A two-helix minibinder and its variants against a DUF2622 domain-containing protein

The starting design is a 63-residue minibinder that lays both of its helices against a DUF2622 domain-containing protein, covering a site made of helix, strand and loop. The structures and binding effects described here all come from computational prediction, and none has been measured.

Target sequence: MSKYIVRVELRDSESADYNELHEKMNAFGFYRFAKFTGSDDFYNLPDAEYMFYGTKATETVSYVGHLAKNVAEKIRKNPKVVVTEVKDLFQLGLDKF

Starting binder: LRELLAEVRRQYAARNRVFDGLLKKASRRGDEAAFDAIVDKFRKVGQGFVAIIDELQRRIAAQ

This is the structural model for those sequences.
């Protein structure tokens, strides 16, 4: 299983747009929560960040990035997207999911 | 149409809570195969809901 942290920033957005973004991103496997090293609990990610769990070999960094962009474009054109493949995750101060 | 859209969104949110619980359970048990299967199933279900939501939003915008 590959793990990706995905950050999405919409252009020319209003706060309500992010509610719709989260709804649609979640449906495509981009979760607003993640499990971190040393805990059995899931935590809410900071604003604009998602966790994507790669369950197939075809779900590479570029595949995940294109998918995130396509989903975000349902709301606003030309979103900013960054995808990072992670081995380990650490947090301080996040709220439990 | 607007009432129907709201109902579909409520049904989707209810499905998300079920899948969130299943993910938490599988993760706490260390059952990686079950976790992967739940992730895959949820994507299929979620994509189905988004397709319906998108269509309803298009119809509302056309009024």
């Amino acid at each position: 299983m590959s793990k990706y942290i995905v950050r999405v920033e919409l252009r020319d957005s209003e706060s309500a747009d992010y509610n719709e973004l989260h709804e649609k991103m979640n449906a495509f496997g981009f979760y607003r929560f993640a499990k971190f090293t040393g805990s059995d609990d899931f935590y809410n990610l900071p604003d604009a960040e998602y966790m994507f769990y790669g369950t197939k070999a075809t779900e590479t960094v570029s595949y995940v990035g294109h998918l995130a962009k396509n989903v975000a474009e349902k709301i606003r054109k030309n979103p900013k997207v960054v995808v990072t493949e992670v081995k380990d995750l650490f947090q301080l101060g996040l709220d439990k999911f | 149409l607007r009432e129907l859209l709201a109902e579909v969104r409520r049904q989707y949110a209810a499905r998300n809570r079920v899948f969130d619980g299943l993910l938490k359970k599988a993760s706490r048990r260390g059952d990686e195969a079950a976790f992967d299967a739940i992730v895959d199933k949820f994507r299929k279900v979620g994509q189905g809901f988004v397709a319906i939501i998108d269509e309803l939003q298009r119809r509302i915008a056309a009024q």

The binder's first helix runs from target Glu23 and Ala27 to an aromatic loop patch formed by target Tyr31, Phe33, Phe42 and Phe97. The second helix comes back across the target's strand residues Phe52 and Tyr53, passes target Phe28, and ends beside a charged cluster of target Glu20, Lys24 and Lys74. Each mutant is made from the running best, initially this design, and compared with it.

Y12I+F35R changes an aromatic residue on each helix. Binder Tyr12 lies against target Glu23 and Ala27 and hydrogen bonds to their backbone, while binder Phe35 sits among target Met1, Phe42 and Tyr53. The mutant scores far below the start and cannot be placed reliably on the target. Losing the tyrosine's hydrogen bonds or putting a charge in a nonpolar patch could each be responsible.

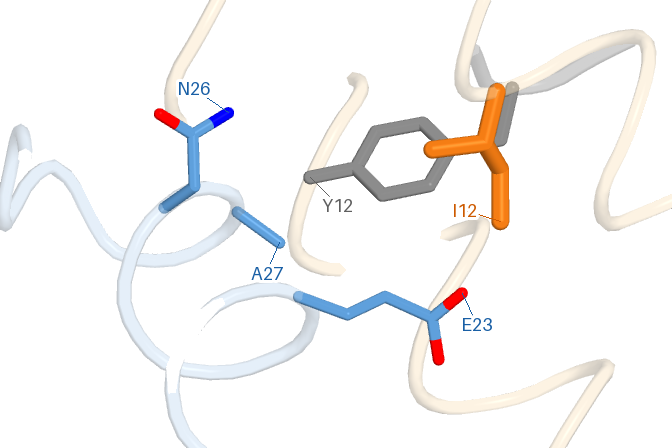
Y12I is overlaid on the starting pose near target Glu23, Asn26 and Ala27, with the old side chain gray, the new one orange and target residues blue. Throughout, dashed lines are the polar contacts of just the one model drawn; only those that persist from model to model count as bonds in the text.

R43L acts on the middle of the second helix. Binder Arg43 rests on target Gly29 and Phe52, hydrogen bonds to the backbone of target Tyr53, and pairs with target Glu59, though it also lies near the positive target Lys56. The modelled interaction gets much weaker, and no dependable pose emerges. Leucine can supply neither the salt bridge nor the hydrogen bond, which suggests that nonpolar packing is not enough here.

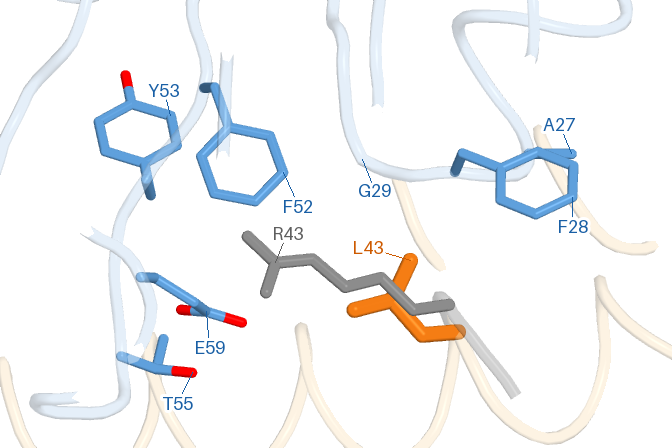
R43L is overlaid on the starting pose, with target Gly29, Phe52, Tyr53 and Glu59 around it.

Q57R replaces a binder glutamine that hydrogen bonds to target Glu20 and Lys24. This edit is predicted to destabilize the complex. The arginine forms salt bridges with target Glu20 and Glu23 but brings its charge close to target Lys24, and binder Arg9 and Val50 lose some packing. A neutral amide probably suits a spot flanked by both charges better.

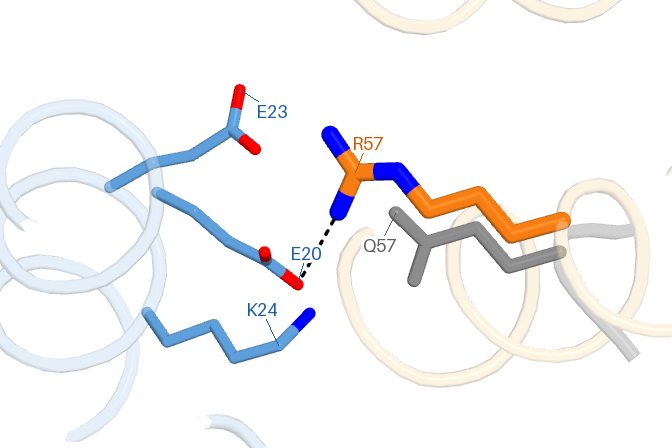
Q57R is shown beside target Glu20, Glu23 and Lys24.

D20N removes the charge from a first-helix aspartate that leans on target Phe97. It scores above the start and becomes the running best. Binder Asn20 touches target Phe33 as well as Phe97. The shape hardly changes, so the likely benefit is that an amide costs less than a carboxylate to shield from water against aromatic rings.

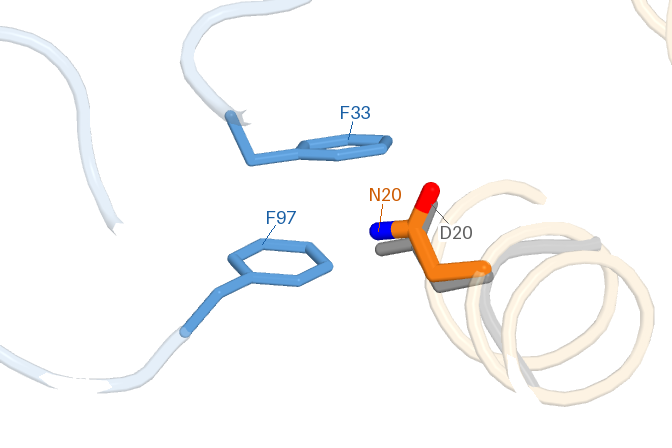
D20N is shown with target Phe33 and Phe97.

F35K+R43F puts a charge where the binder's ring meets target Met1, Phe42 and Tyr53, and a ring where its arginine pairs with target Glu59. The pair is predicted to destabilize the complex severely. There is no trustworthy pose to read contacts from, but each edit plausibly offers the opposite of the chemistry its site prefers.

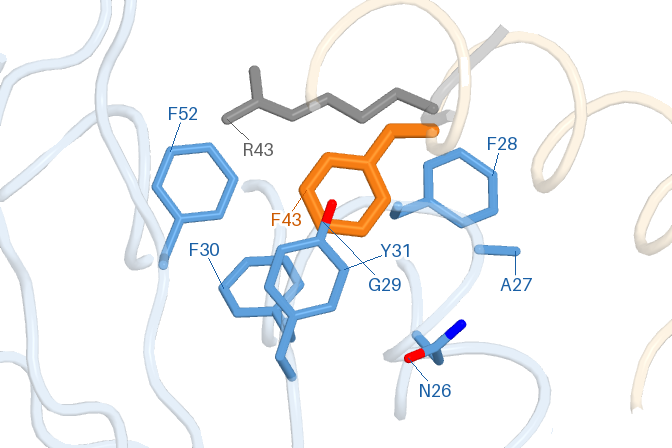
R43F is overlaid on the earlier design's pose near target Phe28, Gly29, Tyr31 and Phe52.

D36L+R43N alters binder Asp36, which touches target Met1 and Thr55, and shortens the arginine that reaches target Glu59. The mutant scores below the running best. Binder Leu36 keeps the same neighbours, whereas binder Asn43 trades all the arginine's contacts for a hydrogen bond to target Tyr31. That makes position 43 the likelier cause, although the leucine is not tested alone.

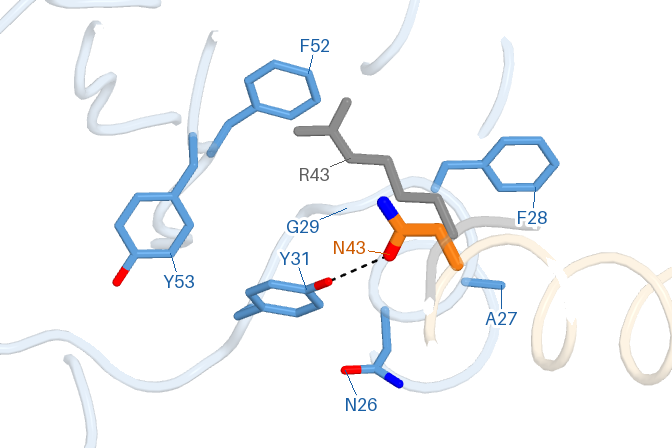
R43N is shown among target Gly29, Tyr31, Phe52 and Tyr53.

R9H+Y12N changes neighbouring turns of the first helix, where binder Arg9 forms a salt bridge with target Glu23 and binder Tyr12 contacts target Glu23, Asn26 and Ala27. The modelled interaction becomes far weaker. Both new residues hydrogen bond to target Glu23, but the salt bridge is gone, as are the tyrosine's contacts with target Asn26 and Ala27. Shorter polar groups seem a poor substitute for the charge and the ring.

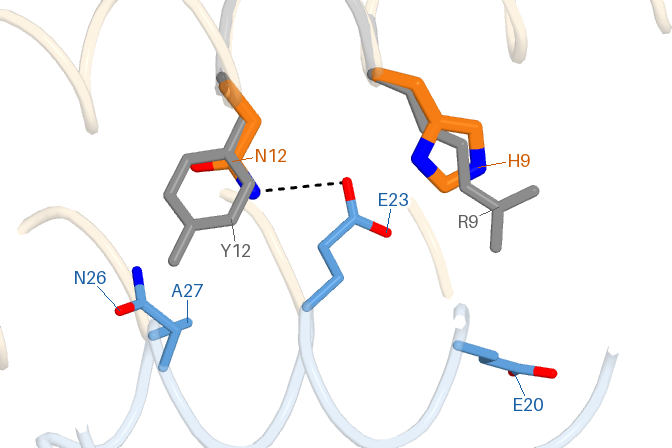
Y12N and R9H are shown with target Glu20, Glu23, Asn26 and Ala27.

K24M+D36A removes a charge from each helix. Binder Lys24 lies on target Phe97 and hydrogen bonds to its backbone, and binder Asp36 sits against target Met1 and Thr55. Together the edits are predicted to stabilize the complex, and both are carried forward. Binder Met24 spans target Phe42 and Phe97, while binder Ala36 only grazes the aspartate's partners and binder Phe35 loses touch with target Phe42. Methionine is a natural fit for aromatic surfaces, but removing the aspartate may also contribute.

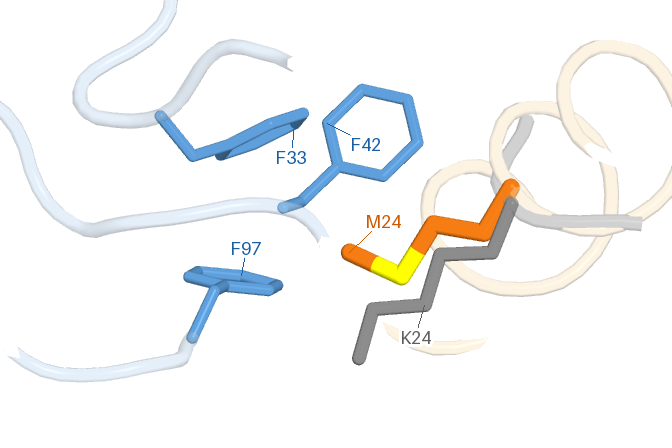
K24M is shown against target Phe33, Phe42 and Phe97.

R15S+R43K replaces binder Arg15, which has no lasting contact with the target, and binder Arg43, which engages target Gly29, Phe52, Tyr53 and Glu59. The modelled interaction gets stronger, making this the running best. Binder Lys43 keeps the salt bridge to target Glu59 and lies along target Phe28, Gly29 and Phe52. It gives up the backbone hydrogen bond to target Tyr53, but no longer crowds target Lys56. Less repulsion may explain the gain, though an indirect effect of the serine cannot be excluded.

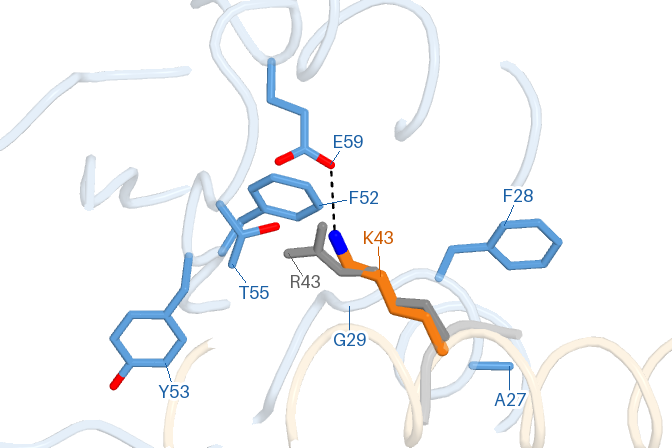
R43K is shown with target Phe28, Gly29, Phe52, Tyr53 and Glu59.

Y12H+F42I exchanges the tyrosine that hydrogen bonds to target Glu23, Asn26 and Ala27, along with the binder's own Phe42, which rests on target Tyr31. The result scores far below the running best. Binder Ile42 still meets target Tyr31, but binder His12 merely touches target Ala27. Histidine is probably too short to reproduce the tyrosine's hydrogen bonds, and the smaller isoleucine may add to the cost.

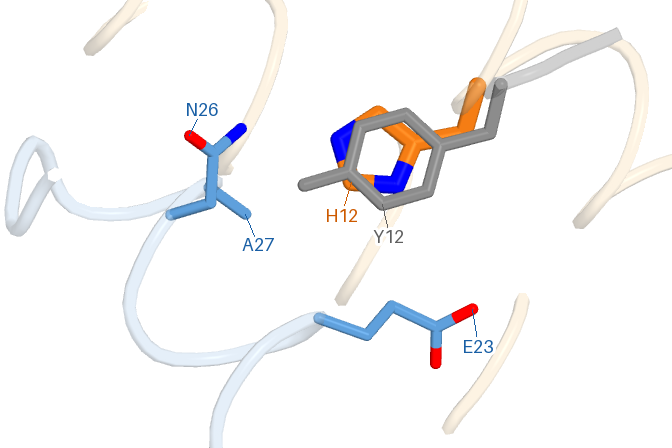
Y12H is shown beside target Glu23, Asn26 and Ala27.

R9F+D40K involves binder Arg9, the partner of target Glu23, and binder Asp40, which hydrogen bonds to target Thr55 and pairs with target Lys56. These edits are predicted to destabilize the complex greatly. Binder Phe9 hardly reaches target Glu23, and binder Lys40 simply leans on target Thr55. Lost charge pairing is the likely reason, with neither edit's share known.

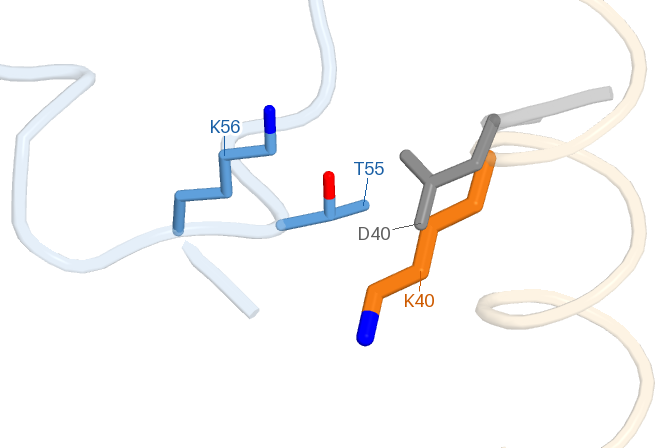
D40K is shown with target Thr55 and Lys56.

V39F+I53D enlarges a binder valine tucked against target Tyr53 and Thr55, and makes acidic a position that only brushes target Glu23 and Lys24. The modelled interaction weakens sharply. Binder Phe39 now contacts target Gly29, Tyr31 and Tyr53, binder Asp53 finds no steady partner, and binder Arg9 loses target Glu23. The larger ring may shift the binder, or the new acid may disturb the charges around that glutamate.

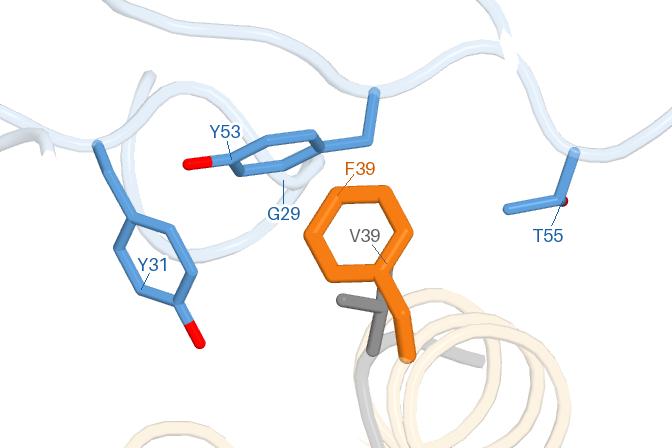
V39F is shown among target Gly29, Tyr31, Tyr53 and Thr55.

R9M+R28W replaces the binder arginines that pair with target Glu23 and Asp41, at opposite ends of the first helix's contact face. This mutant scores far below the running best. Binder Met9 makes only glancing contact with target Glu23, and binder Trp28 hydrogen bonds to the backbone of target Asp40. That bond apparently cannot make up for the missing salt bridges.

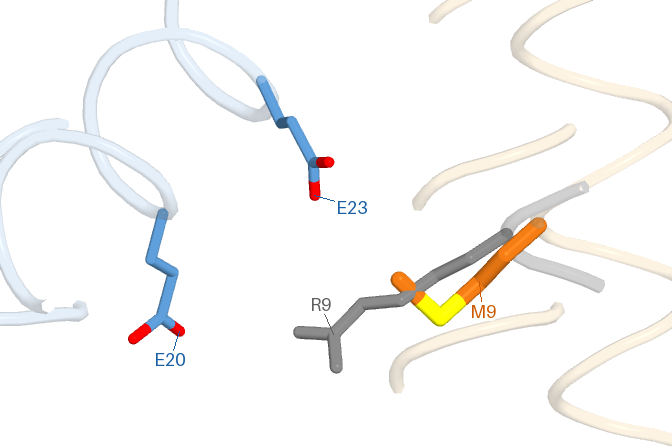
R9M is shown near target Glu20 and Glu23.

K43I changes only the binder lysine that crosses target Phe28, Gly29 and Phe52 to reach Glu59. A large destabilization is predicted. Isoleucine keeps target Phe28 and Gly29 but loses Phe52 and the salt bridge, and packing loosens at binder Arg9, Phe35 and Val39. Taken with the leucine, phenylalanine and asparagine mutants, this points to a need for both length and positive charge.

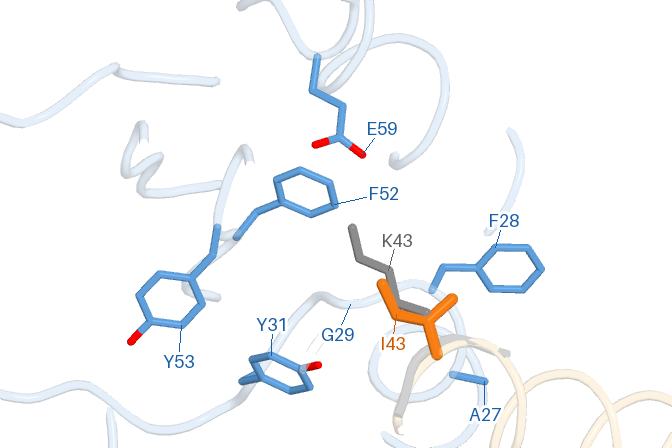
K43I is shown with target Phe28, Gly29, Phe52 and Glu59.

R28M+Q57N swaps out the binder arginine paired with target Asp41 and shortens the glutamine that bridges target Glu20 and Lys24. The modelled interaction gets weaker. Neither new side chain holds a contact with the target. Methionine has no charge to offer the aspartate, and asparagine, one methylene shorter than glutamine, presumably falls short of its partners.

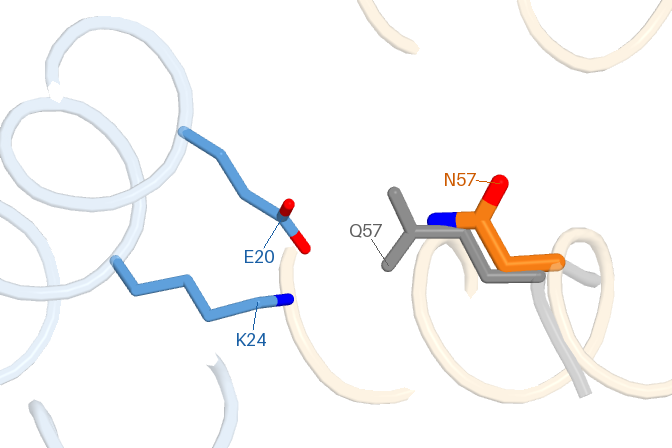
Q57N is shown beside target Glu20 and Lys24.

F35P puts proline early in the second helix, in place of the ring that sits among target Met1, Phe42 and Tyr53. It scores far below the running best. The proline makes no persistent contact with the target. The lost packing is a likely cause, although proline may also alter the helix backbone.

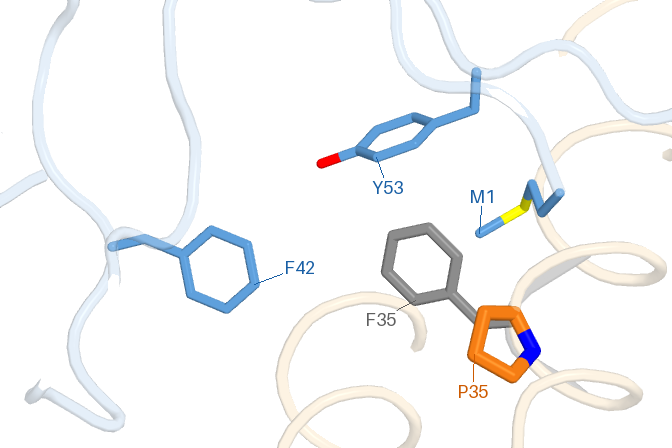
F35P is shown with target Met1, Phe42 and Tyr53.

R9N+D54Y changes binder Arg9, paired with target Glu23, and binder Asp54, paired with target Lys24 and Lys74. The modelled interaction is much weaker. Binder Asn9 no longer engages the target, and binder Tyr54 lies against the lysines without balancing their charge. Packing again seems unable to replace salt bridges, though the two edits cannot be weighed separately.

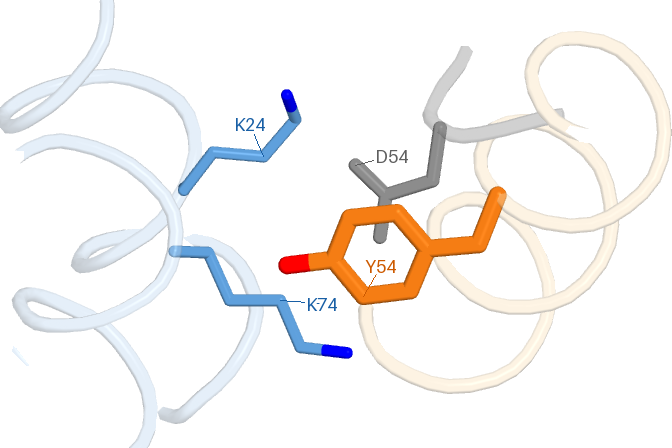
D54Y is shown with target Lys24 and Lys74.

The best design of the series is the one reached with R15S+R43K. It carries R15S+D20N+K24M+D36A+R43K in all, scores far above the start, and has a confidently predicted interface.

Final binder: LRELLAEVRRQYAASNRVFNGLLMKASRRGDEAAFAAIVDKFKKVGQGFVAIIDELQRRIAAQ

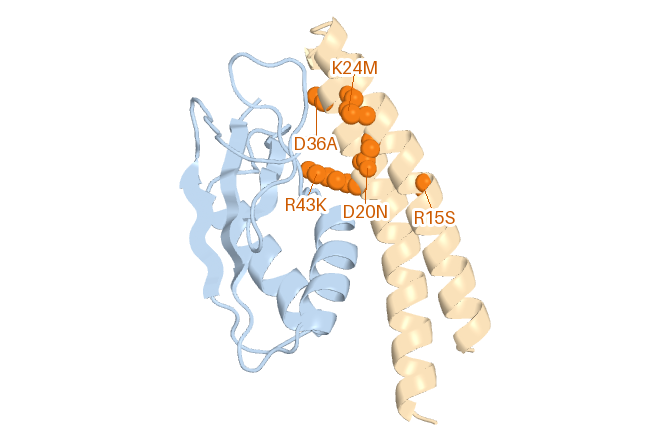
The whole final complex is shown with the target pale blue, the binder pale orange and the side chains that differ from the start as orange spheres.

Against this target, the predictions favor uncharged side chains over the aromatic loop patch and matched charges around it. On the binder, that means asparagine at 20 and phenylalanine at 35, with methionine at 24 and alanine at 36 supported as a pair. The clearest preference is for a long, positive side chain at binder position 43, able to lie across target Gly29 and Phe52 and reach Glu59. Binder Gln57 appears to have the length and neutrality to bridge target Glu20 and Lys24.

On evidence from combined edits only, the predictions also favor keeping binder Tyr12 for its hydrogen bonds to the target's helix, a compact Val39, and the charged binder residues Arg9, Arg28, Asp40 and Asp54, which meet target Glu23, Asp41, Lys56 and the Lys24 and Lys74 pair respectively. They argue against an uncharged residue at binder position 43, a positive charge or proline at 35, a smaller side chain at 12, arginine at 57, and trading these salt bridges for hydrophobic bulk.